Target: Asp23/Gls24 family envelope stress response protein, from Actinomycetes.

Target sequence: MTGNPEPAGFGELADRIAQAARDCSGVADLAAGPSGNAGTYLPGRIVRGVVLRDTEVEIHVVARYGPPLPEVAAQVQRAVAPLVPGGAVHVAIDDIVDDTVDDTVDDTATPEPSPRADPG

Starting minibinder: ELKLAFSYSSNGKILYKAKYFRDDDGDRAYFYKNLDDDDDDDDDDWETKTYEGVTIEEFLKLAKEFLSQ

Computed backbone of the complex, before any changes:
Amino acid sequence: MTGNPEPAGFGELADRIAQAARDCSGVADLAAGPSGNAGTYLPGRIVRGVVLRDTEVEIHVVARYGPPLPEVAAQVQRAVAPLVPGGAVHVAIDDIVDDTVDDTVDDTATPEPSPRADPG
Amino acid sequence: ELKLAFSYSSNGKILYKAKYFRDDDGDRAYFYKNLDDDDDDDDDDWETKTYEGVTIEEFLKLAKEFLSQ
Repeated sequence: MTGNPEPAGFGELADRIAQAARDCSGVADLAAGPSGNAGTYLPGRIVRGVVLRDTEVEIHVVARYGPPLPEVAAQVQRAVAPLVPGGAVHVAIDDIVDDTVDDTVDDTATPEPSPRADPG
Repeated sequence: ELKLAFSYSSNGKILYKAKYFRDDDGDRAYFYKNLDDDDDDDDDDWETKTYEGVTIEEFLKLAKEFLSQ
């Protein structure tokens, strides 16, 4: 082990990548991949949806319904690329959800509705 | 060299893939769309389009057009 500062940085890097992806308006959440186990495995925790490789990063996301998927992928790539200079970004969109109406209490109906359920 | 790839999956099946490569010979874009997702073969039965000399902005514009239909 030659004084490599990168080991402590992998967890921080994965965390920053995950946060950058979540901050994208087209991304509803990170996803665990088709097999349910995509992520960066760290002592005592997992950064879900972020897979760090030597020459690329793979990011599994759930996209919000509405924006074209290429725009979502580009948004994520722009947010993540500075964190992995020289590496490729692979955005794997594992699902699309329609949860934009549920972000905050932006309901026009009842005085203090928190639930997403409609009358019925 | 691959620089950006994305894929969209539904029910564990990939329906669309797009890849952008930056190369000394020129940048390339590859688009793959599953036309026959009822096909028995799940290998390479895709509509494939390849573009050379495209920028990343052109790649994204083409991807949007390709996906919108």

All structures here are modelled, and each effect on binding is a computational judgment of a predicted interface, not a measurement.

## Round 1

Problem: What does K3N/L67M do to the starting binder?

Solution: Predicted binding is improved, making this variant the incumbent. In the binder's first strand, Asn3 keeps the backbone hydrogen bond that Lys3 makes to target Val89. On the binder's helix, Met67 rests against target Leu69 and Pro70, as leucine does. Flexible methionine may fit there better, but the contacts single out neither mutation.

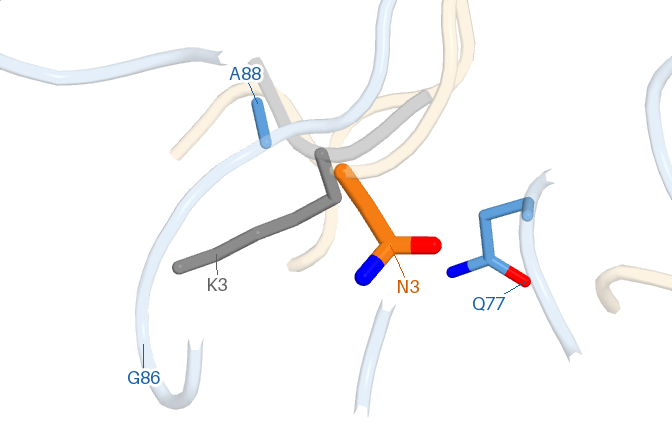
K3N near target Gln77, Gly86 and Ala88, with the old side chain gray, the new one orange and target residues blue. These views use one predicted model apiece and draw its polar contacts as dashes; a bond that most other predictions lack is treated as absent in the text.

## Round 2

Problem: Does D27N, which removes a negative charge from a binder loop, matter?

Solution: Predicted binding is unchanged, and the incumbent stays. Neither aspartate nor asparagine makes lasting contact with the target, which probably explains the indifference.

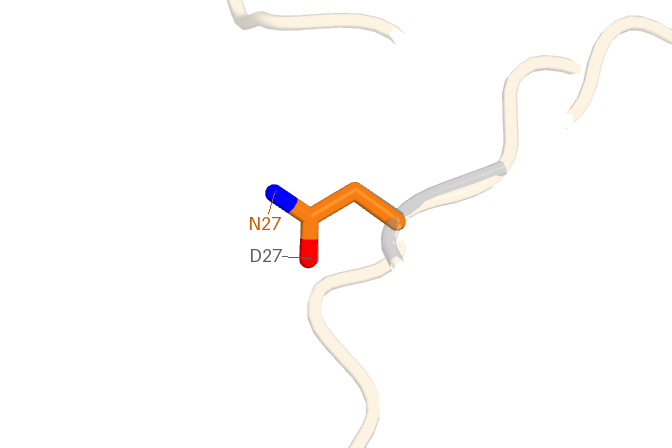
D27N, with the old binder laid onto the new pose and no target residue close enough to draw.

## Round 3

Problem: How does the binder's first strand take A5L/S7L?

Solution: Predicted binding is sharply reduced, and the pair is dropped. In the incumbent, Ala5 pairs backbone to backbone with target Val89 and Val91 and touches target His90, while Ser7 pairs with target Val91 and Ile93. The variant cannot be placed reliably on the target. One or both leucines may be too bulky for this close strand pairing.

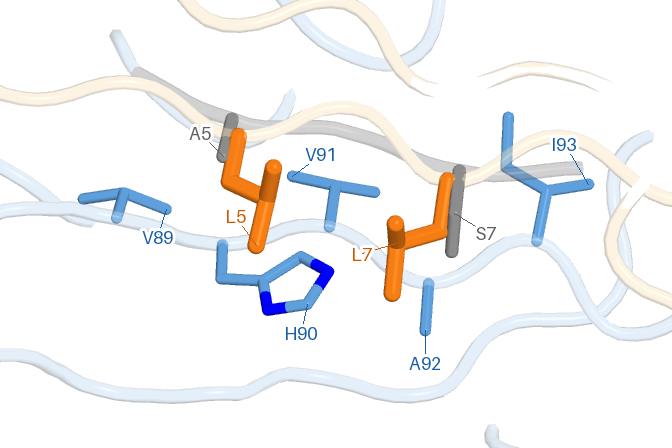
A5L/S7L laid onto the earlier pose, beside target Val89 through Ile93.

## Round 4

Problem: What follows from A63P in the binder's helix?

Solution: This mutation is expected to reduce affinity greatly and is not kept. Pro63 still meets target Pro70, as alanine does, but binder Met67 loses target Leu69. Proline lacks the amide hydrogen needed for helical hydrogen bonding, so it plausibly distorts the helix and displaces the next turn.

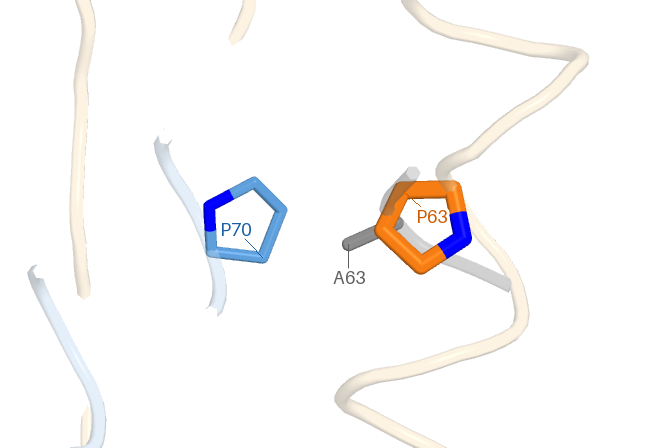
A63P beside target Pro70.

## Round 5

Problem: How does N3M/M67Y compare with the incumbent?

Solution: Predicted binding is reduced, so the binder retains Asn3 and Met67. Met3 preserves the backbone bond to target Val89, whereas Tyr67 touches target Pro70 but no longer Leu69. A rigid ring may follow this nonpolar patch less well than methionine, though the mutation at position 3 could also contribute.

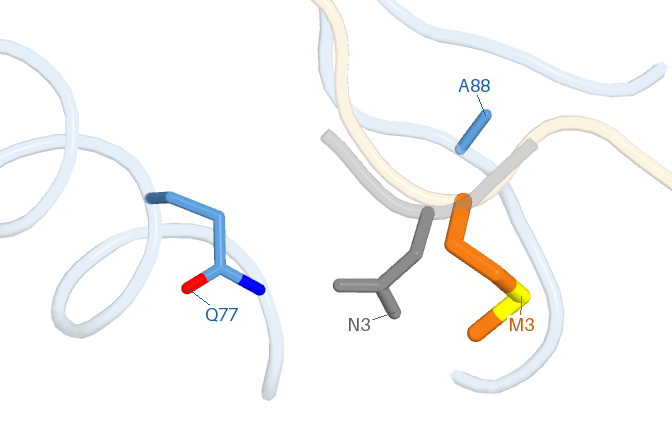
N3M near target Gln77 and Ala88.

## Round 6

Problem: What is the combined effect of N3K/A5Q/A63G/M67Q?

Solution: The set is expected to reduce affinity and is discarded. The binder's strand stays paired through Lys3 and Gln5, with Gln5 adding a hydrogen bond to target His90 and Leu4 picking up target Val89.

In the binder's helix, Gly63 only grazes target Pro70. Gln67 leaves that proline, lying against target Pro68 and Leu69 and hydrogen bonding to the latter's backbone. Thinner packing on target Pro70, and glycine's poor helix propensity, may outweigh the new bonds.

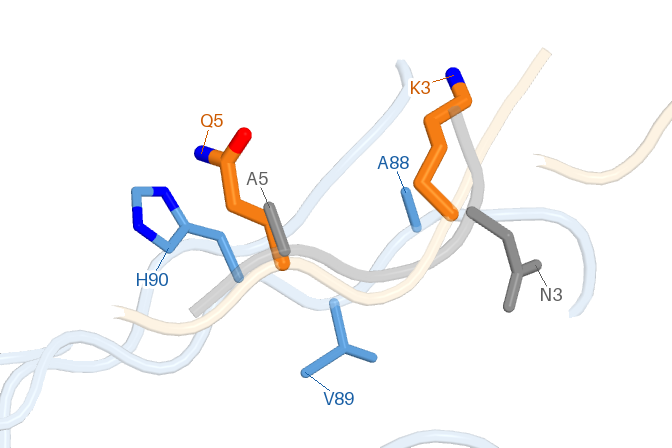
A5Q and N3K near target Ala88, Val89 and His90, with the old binder laid onto the new pose.

## Round 7

Problem: Where does N3T/L60K leave the binder?

Solution: Predicted binding is reduced, and the incumbent stands. Thr3 holds the backbone bond to target Val89. On the binder's helix, Lys60 keeps leucine's contacts with target Pro70 and Ala74 and adds a salt bridge to target Glu71, while binder Leu4 gains target Ala73 and Ala74. These additions do not explain the loss, but placing a charge against a nonpolar surface could cost more than the bridge returns.

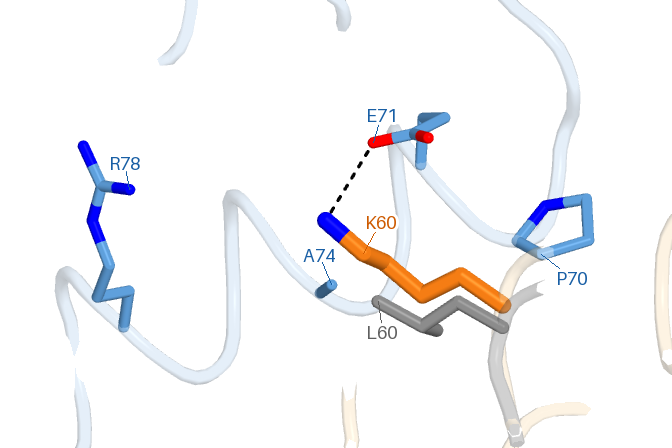
L60K among target Pro70, Glu71, Ala74 and Arg78.

## Round 8

Problem: What happens with L4F in the binder's first strand and D37P in a loop?

Solution: L4F/D37P is expected to enhance affinity, and both mutations join the incumbent. Where Leu4 lies against target Gln77, Phe4 also covers Ala73 and Ala74 of the same target helix. Small alanines leave room for a broad, nonpolar ring. Position 37 stays off the target, so phenylalanine is the likelier cause, although it is not tested alone.

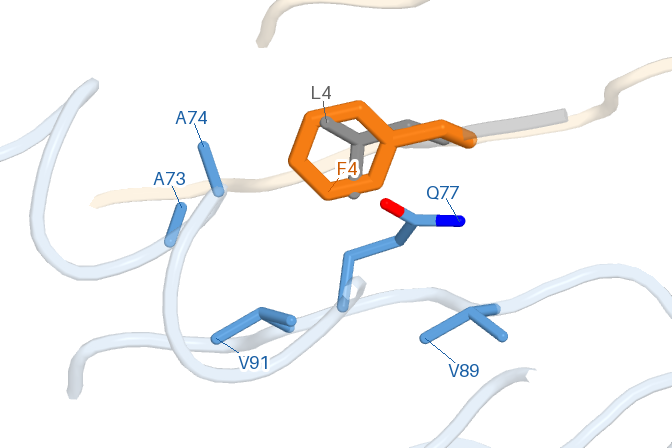
L4F beside target Ala73, Ala74, Gln77, Val89 and Val91.

## Round 9

Problem: How does N3V/F4Y/S9E/L60Y fare?

Solution: Predicted binding is reduced, and none is adopted. Val3 keeps its backbone bond but gives up the contact Asn3 now has with target Ala88. Tyr4 leaves target Ala73 and Ala74, sitting against target Gln77 and Val89. Glu9 stays paired with target Ile93 and reaches target Pro34, but brings its negative charge near target Asp94.

Tyr60 abandons target Pro70, keeping target Ala74 and hydrogen bonding to target Gln77, which also bonds to the backbone of binder Ala5. Binder Lys64 loses its packing on target Pro70 and Glu71. Charge repulsion and lost nonpolar contact are both plausible causes.

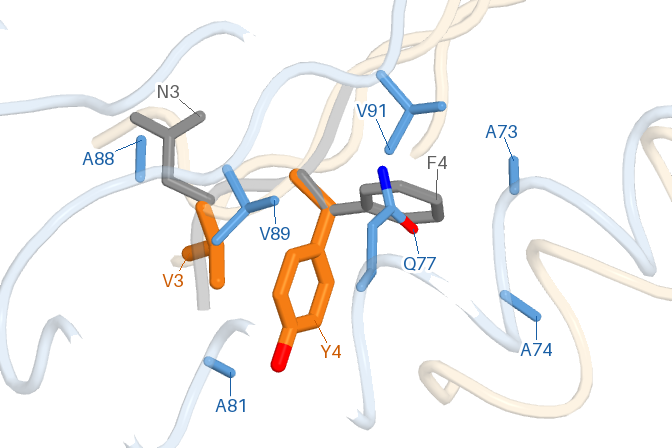
F4Y and N3V near target Ala73, Ala74, Gln77, Ala88 and Val89.

## Round 10

Problem: What comes of S7D/L60M?

Solution: The pair is expected to reduce affinity, so the binder keeps Ser7 and Leu60. Asp7 maintains the strand pairing, hydrogen bonds to target His90 and touches target Ala92. Met60, however, holds only target Ala74, letting go of target Pro70. That lost packing may matter, as may the cost of partly shielding a charged aspartate from water.

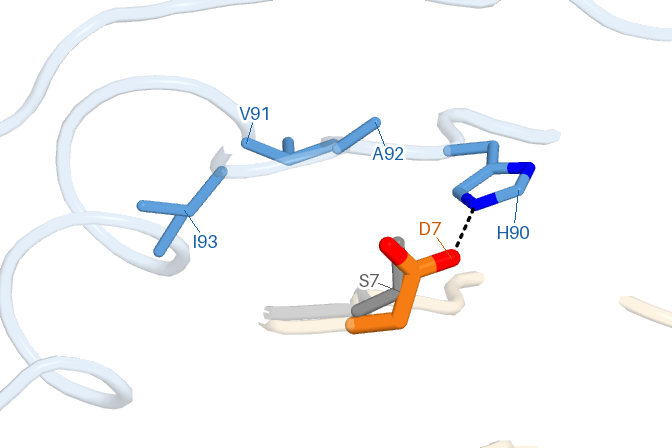
S7D beside target His90, Val91, Ala92 and Ile93.

## Round 11

Problem: What does reversing a charge on the binder's helix with K64D do?

Solution: Predicted binding is essentially unchanged, and Lys64 remains. The lysine lies along target Pro68, Pro70 and Glu71 and forms a salt bridge with the glutamate. Asp64 touches only target Pro70. The bridge therefore seems to contribute little, as is common for charge pairs that water can reach.

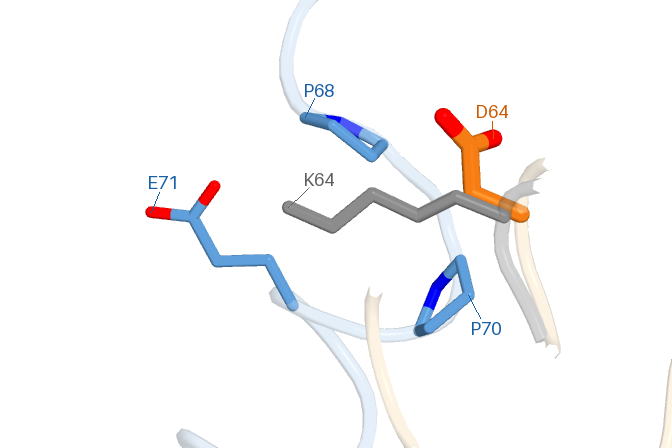
K64D near target Pro68, Pro70 and Glu71.

## Round 12

Problem: How does the binder respond to F4W/S7G/Y8R/K64R?

Solution: Predicted binding falls steeply, and the set is rejected. No dependable bound arrangement emerges, so only the old contacts offer clues. Binder Tyr8 covers target Leu69, Ile93 and Ile96, a hydrophobic cluster poorly suited to arginine. Trp4 might crowd the target helix, and Gly7 might loosen the paired strand. Arg64 is the most conservative mutation, but individual effects cannot be separated.

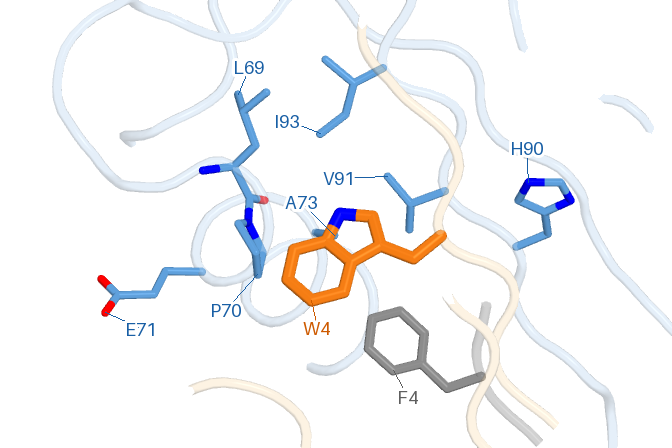
F4W laid onto the earlier pose, with target Pro70, Ala73 and Val91 among the residues drawn.

## Round 13

Problem: Does K33R, in the binder's third strand, make a difference?

Solution: Predicted binding is improved, and Arg33 is carried forward. Neither residue has a persistent contact with the target, and both are positively charged. The contacts do not explain the gain; an indirect effect on the binder's fold is possible.

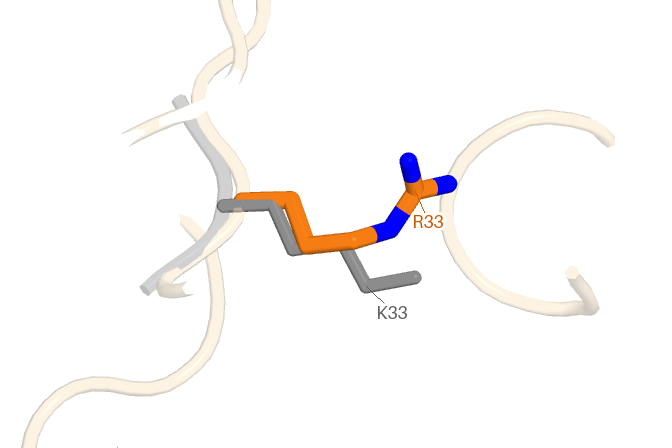
K33R, with no target residue close enough to draw.

## Round 14

Problem: What is the result of F4V/S7L/G12V/K64A?

Solution: A large reduction in affinity is expected, and the incumbent is retained. The model finds no convincing placement for this binder. Val4 offers much less surface to the target helix than phenylalanine, and Val12 stiffens a binder loop whose glycine brushes target Pro34. Leu7 recurs from round 3, which casts suspicion on it without isolating it. Ala64 is a weaker suspect, since round 11 suggests the lysine is dispensable.

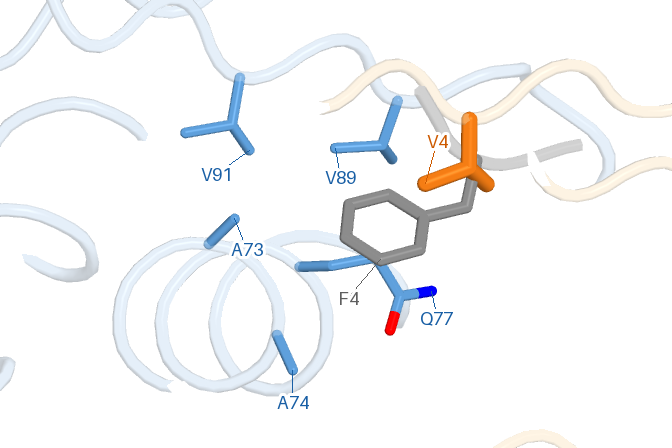
F4V laid onto the earlier pose, near target Ala73, Ala74, Gln77, Val89 and Val91.

## Round 15

Problem: What does A5S/K64D bring?

Solution: Predicted binding stays about level, and the pair is not taken up. Ser5 keeps the backbone pairing with target Val89 and Val91 and replaces alanine's packing on target His90 with hydrogen bonding. Asp64 loses the salt bridge to target Glu71 and touches only target Pro68. Since K64D alone is neutral in round 11, serine looks tolerated rather than clearly helpful.

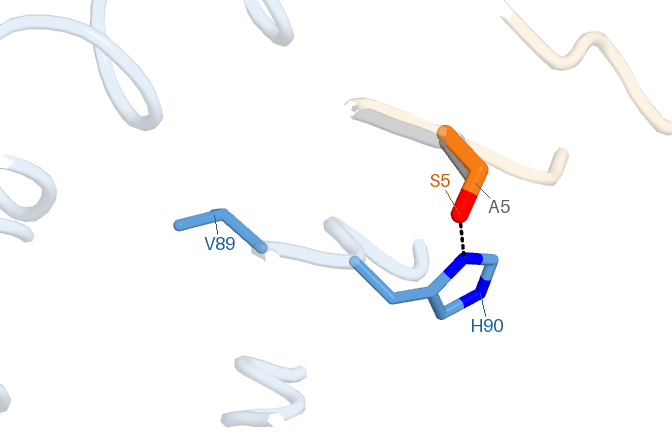
A5S beside target Val89 and His90.

## Round 16

Problem: How does N3H/L60F measure up?

Solution: Affinity is expected to be much the same, so the incumbent holds. His3 keeps the backbone bond to target Val89 but loses target Ala88. Phe60 moves off target Pro70 to lie on target Ala73, Ala74 and Gln77, while binder Phe4 gives up target Ala74 and gains target Val89 and Val91. The rings seem to redistribute nonpolar contact without a net benefit.

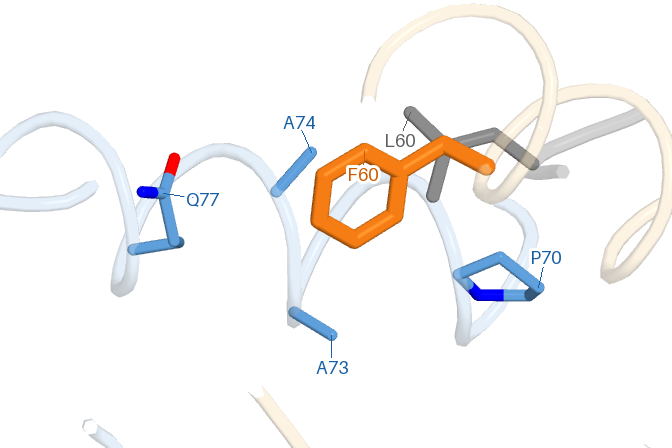
L60F near target Pro70, Ala73, Ala74 and Gln77.

## Round 17

Problem: What do the mutations F6Y/Y8G do in the binder's first strand?

Solution: Predicted binding is greatly reduced, and both are set aside. The variant's position on the target becomes uncertain. In the incumbent, Phe6 nestles among target Pro70, Ala73 and Val91, where an added hydroxyl may lack a partner. Gly8 removes the entire side chain covering target Leu69, Ile93 and Ile96. Either could undermine the hydrophobic center of the interface.

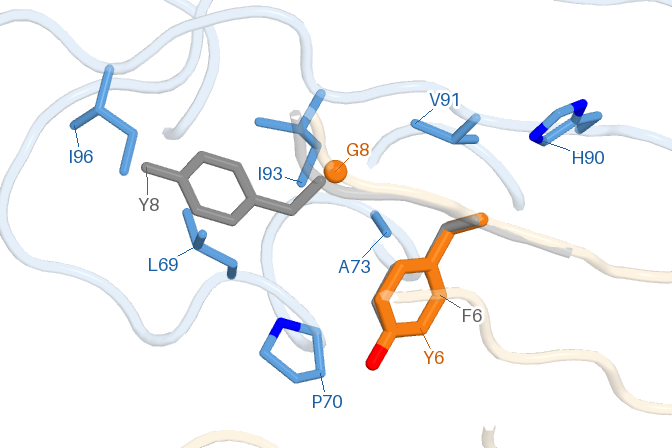
F6Y/Y8G amid target Leu69, Pro70, Ala73, Val91, Ile93 and Ile96.

## Round 18

Problem: What is the outcome of L2P/A5S/K17M/D36N?

Solution: Predicted binding is improved, and all four enter the incumbent. Near the binder's N-terminus, Pro2 skims target Ala88, whereas Leu2 skims target Gln77; binder Asn3 loses its contact with that alanine. Ser5 again hydrogen bonds to target His90 while preserving the strand pairing. Met17, in the second strand, and Asn36, in a loop, stay clear of the target. Serine's bonding may help, but round 15 shows no gain with it, so the credit remains with the set.

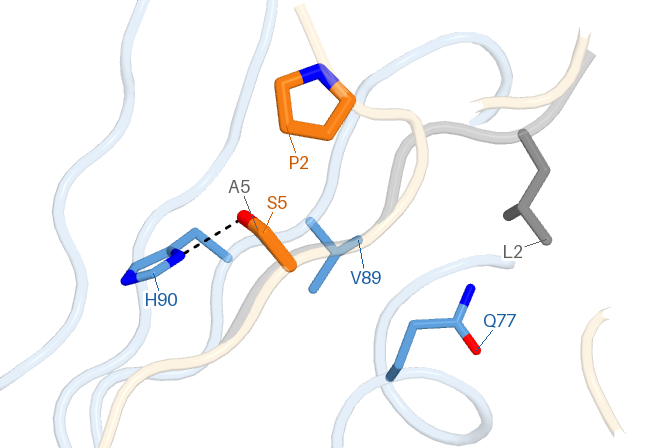
A5S and L2P near target Gln77, Val89 and His90.

## Round 19

Problem: Does I56M in the binder's helix shift the prediction?

Solution: Predicted binding is about the same, and Ile56 stays. Neither side chain steadily engages the target, and exchanging one hydrophobic residue for another here appears tolerated.

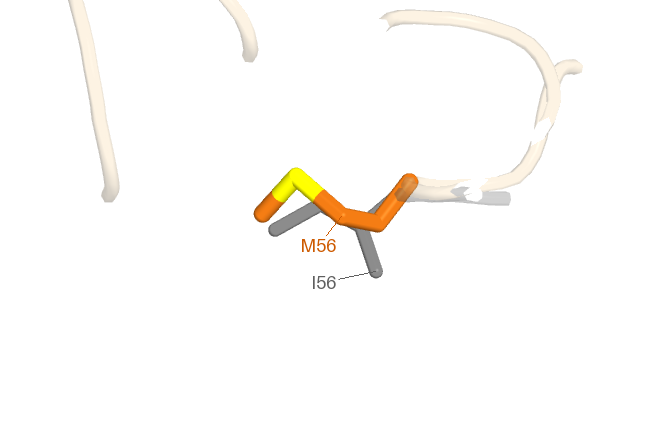
I56M, with no target residue near enough to show.

## What the target wants

The best design is the incumbent from round 18: EPNFSFSYSSNGKILYMAKYFRDDDGDRAYFYRNLNPDDDDDDDDWETKTYEGVTIEEFLKLAKEFMSQ

It carries L2P/K3N/L4F/A5S/K17M/K33R/D36N/D37P/L67M and is predicted, with a confidently modelled interface, to bind far better than the starting design.

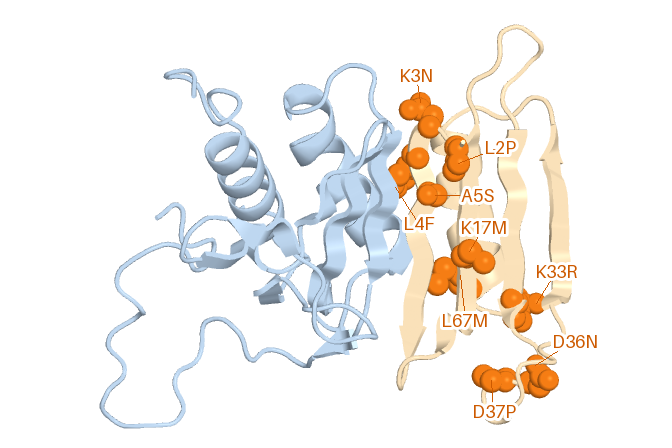
The final complex, with the target pale blue, the binder pale orange and side chains that differ from the start as orange spheres.

The predictions favor a binder strand, positions 3 to 9, paired backbone to backbone with target Val89, Val91 and Ile93. On one face, aromatic side chains cover largely nonpolar surface: Phe4 on target Ala73, Ala74 and Gln77, Phe6 on target Pro70, Ala73 and Val91, and Tyr8 on target Leu69, Ile93 and Ile96. On the other, small residues are favored, with Ser5 and Ser7 hydrogen bonding to target His90.

On the binder's helix, the predictions favor nonpolar Leu60, small Ala63 and flexible Met67 around target Pro70, with Met67 also reaching target Leu69. Binder Lys64's salt bridge to target Glu71 appears optional.

The clearest thing to avoid is proline at binder position 63. Evidence from combined mutations also argues against leucine at 7, losing the ring at 8, an acid at 9 near target Asp94, and trading nonpolar packing for extra hydrogen bonds or charge pairs.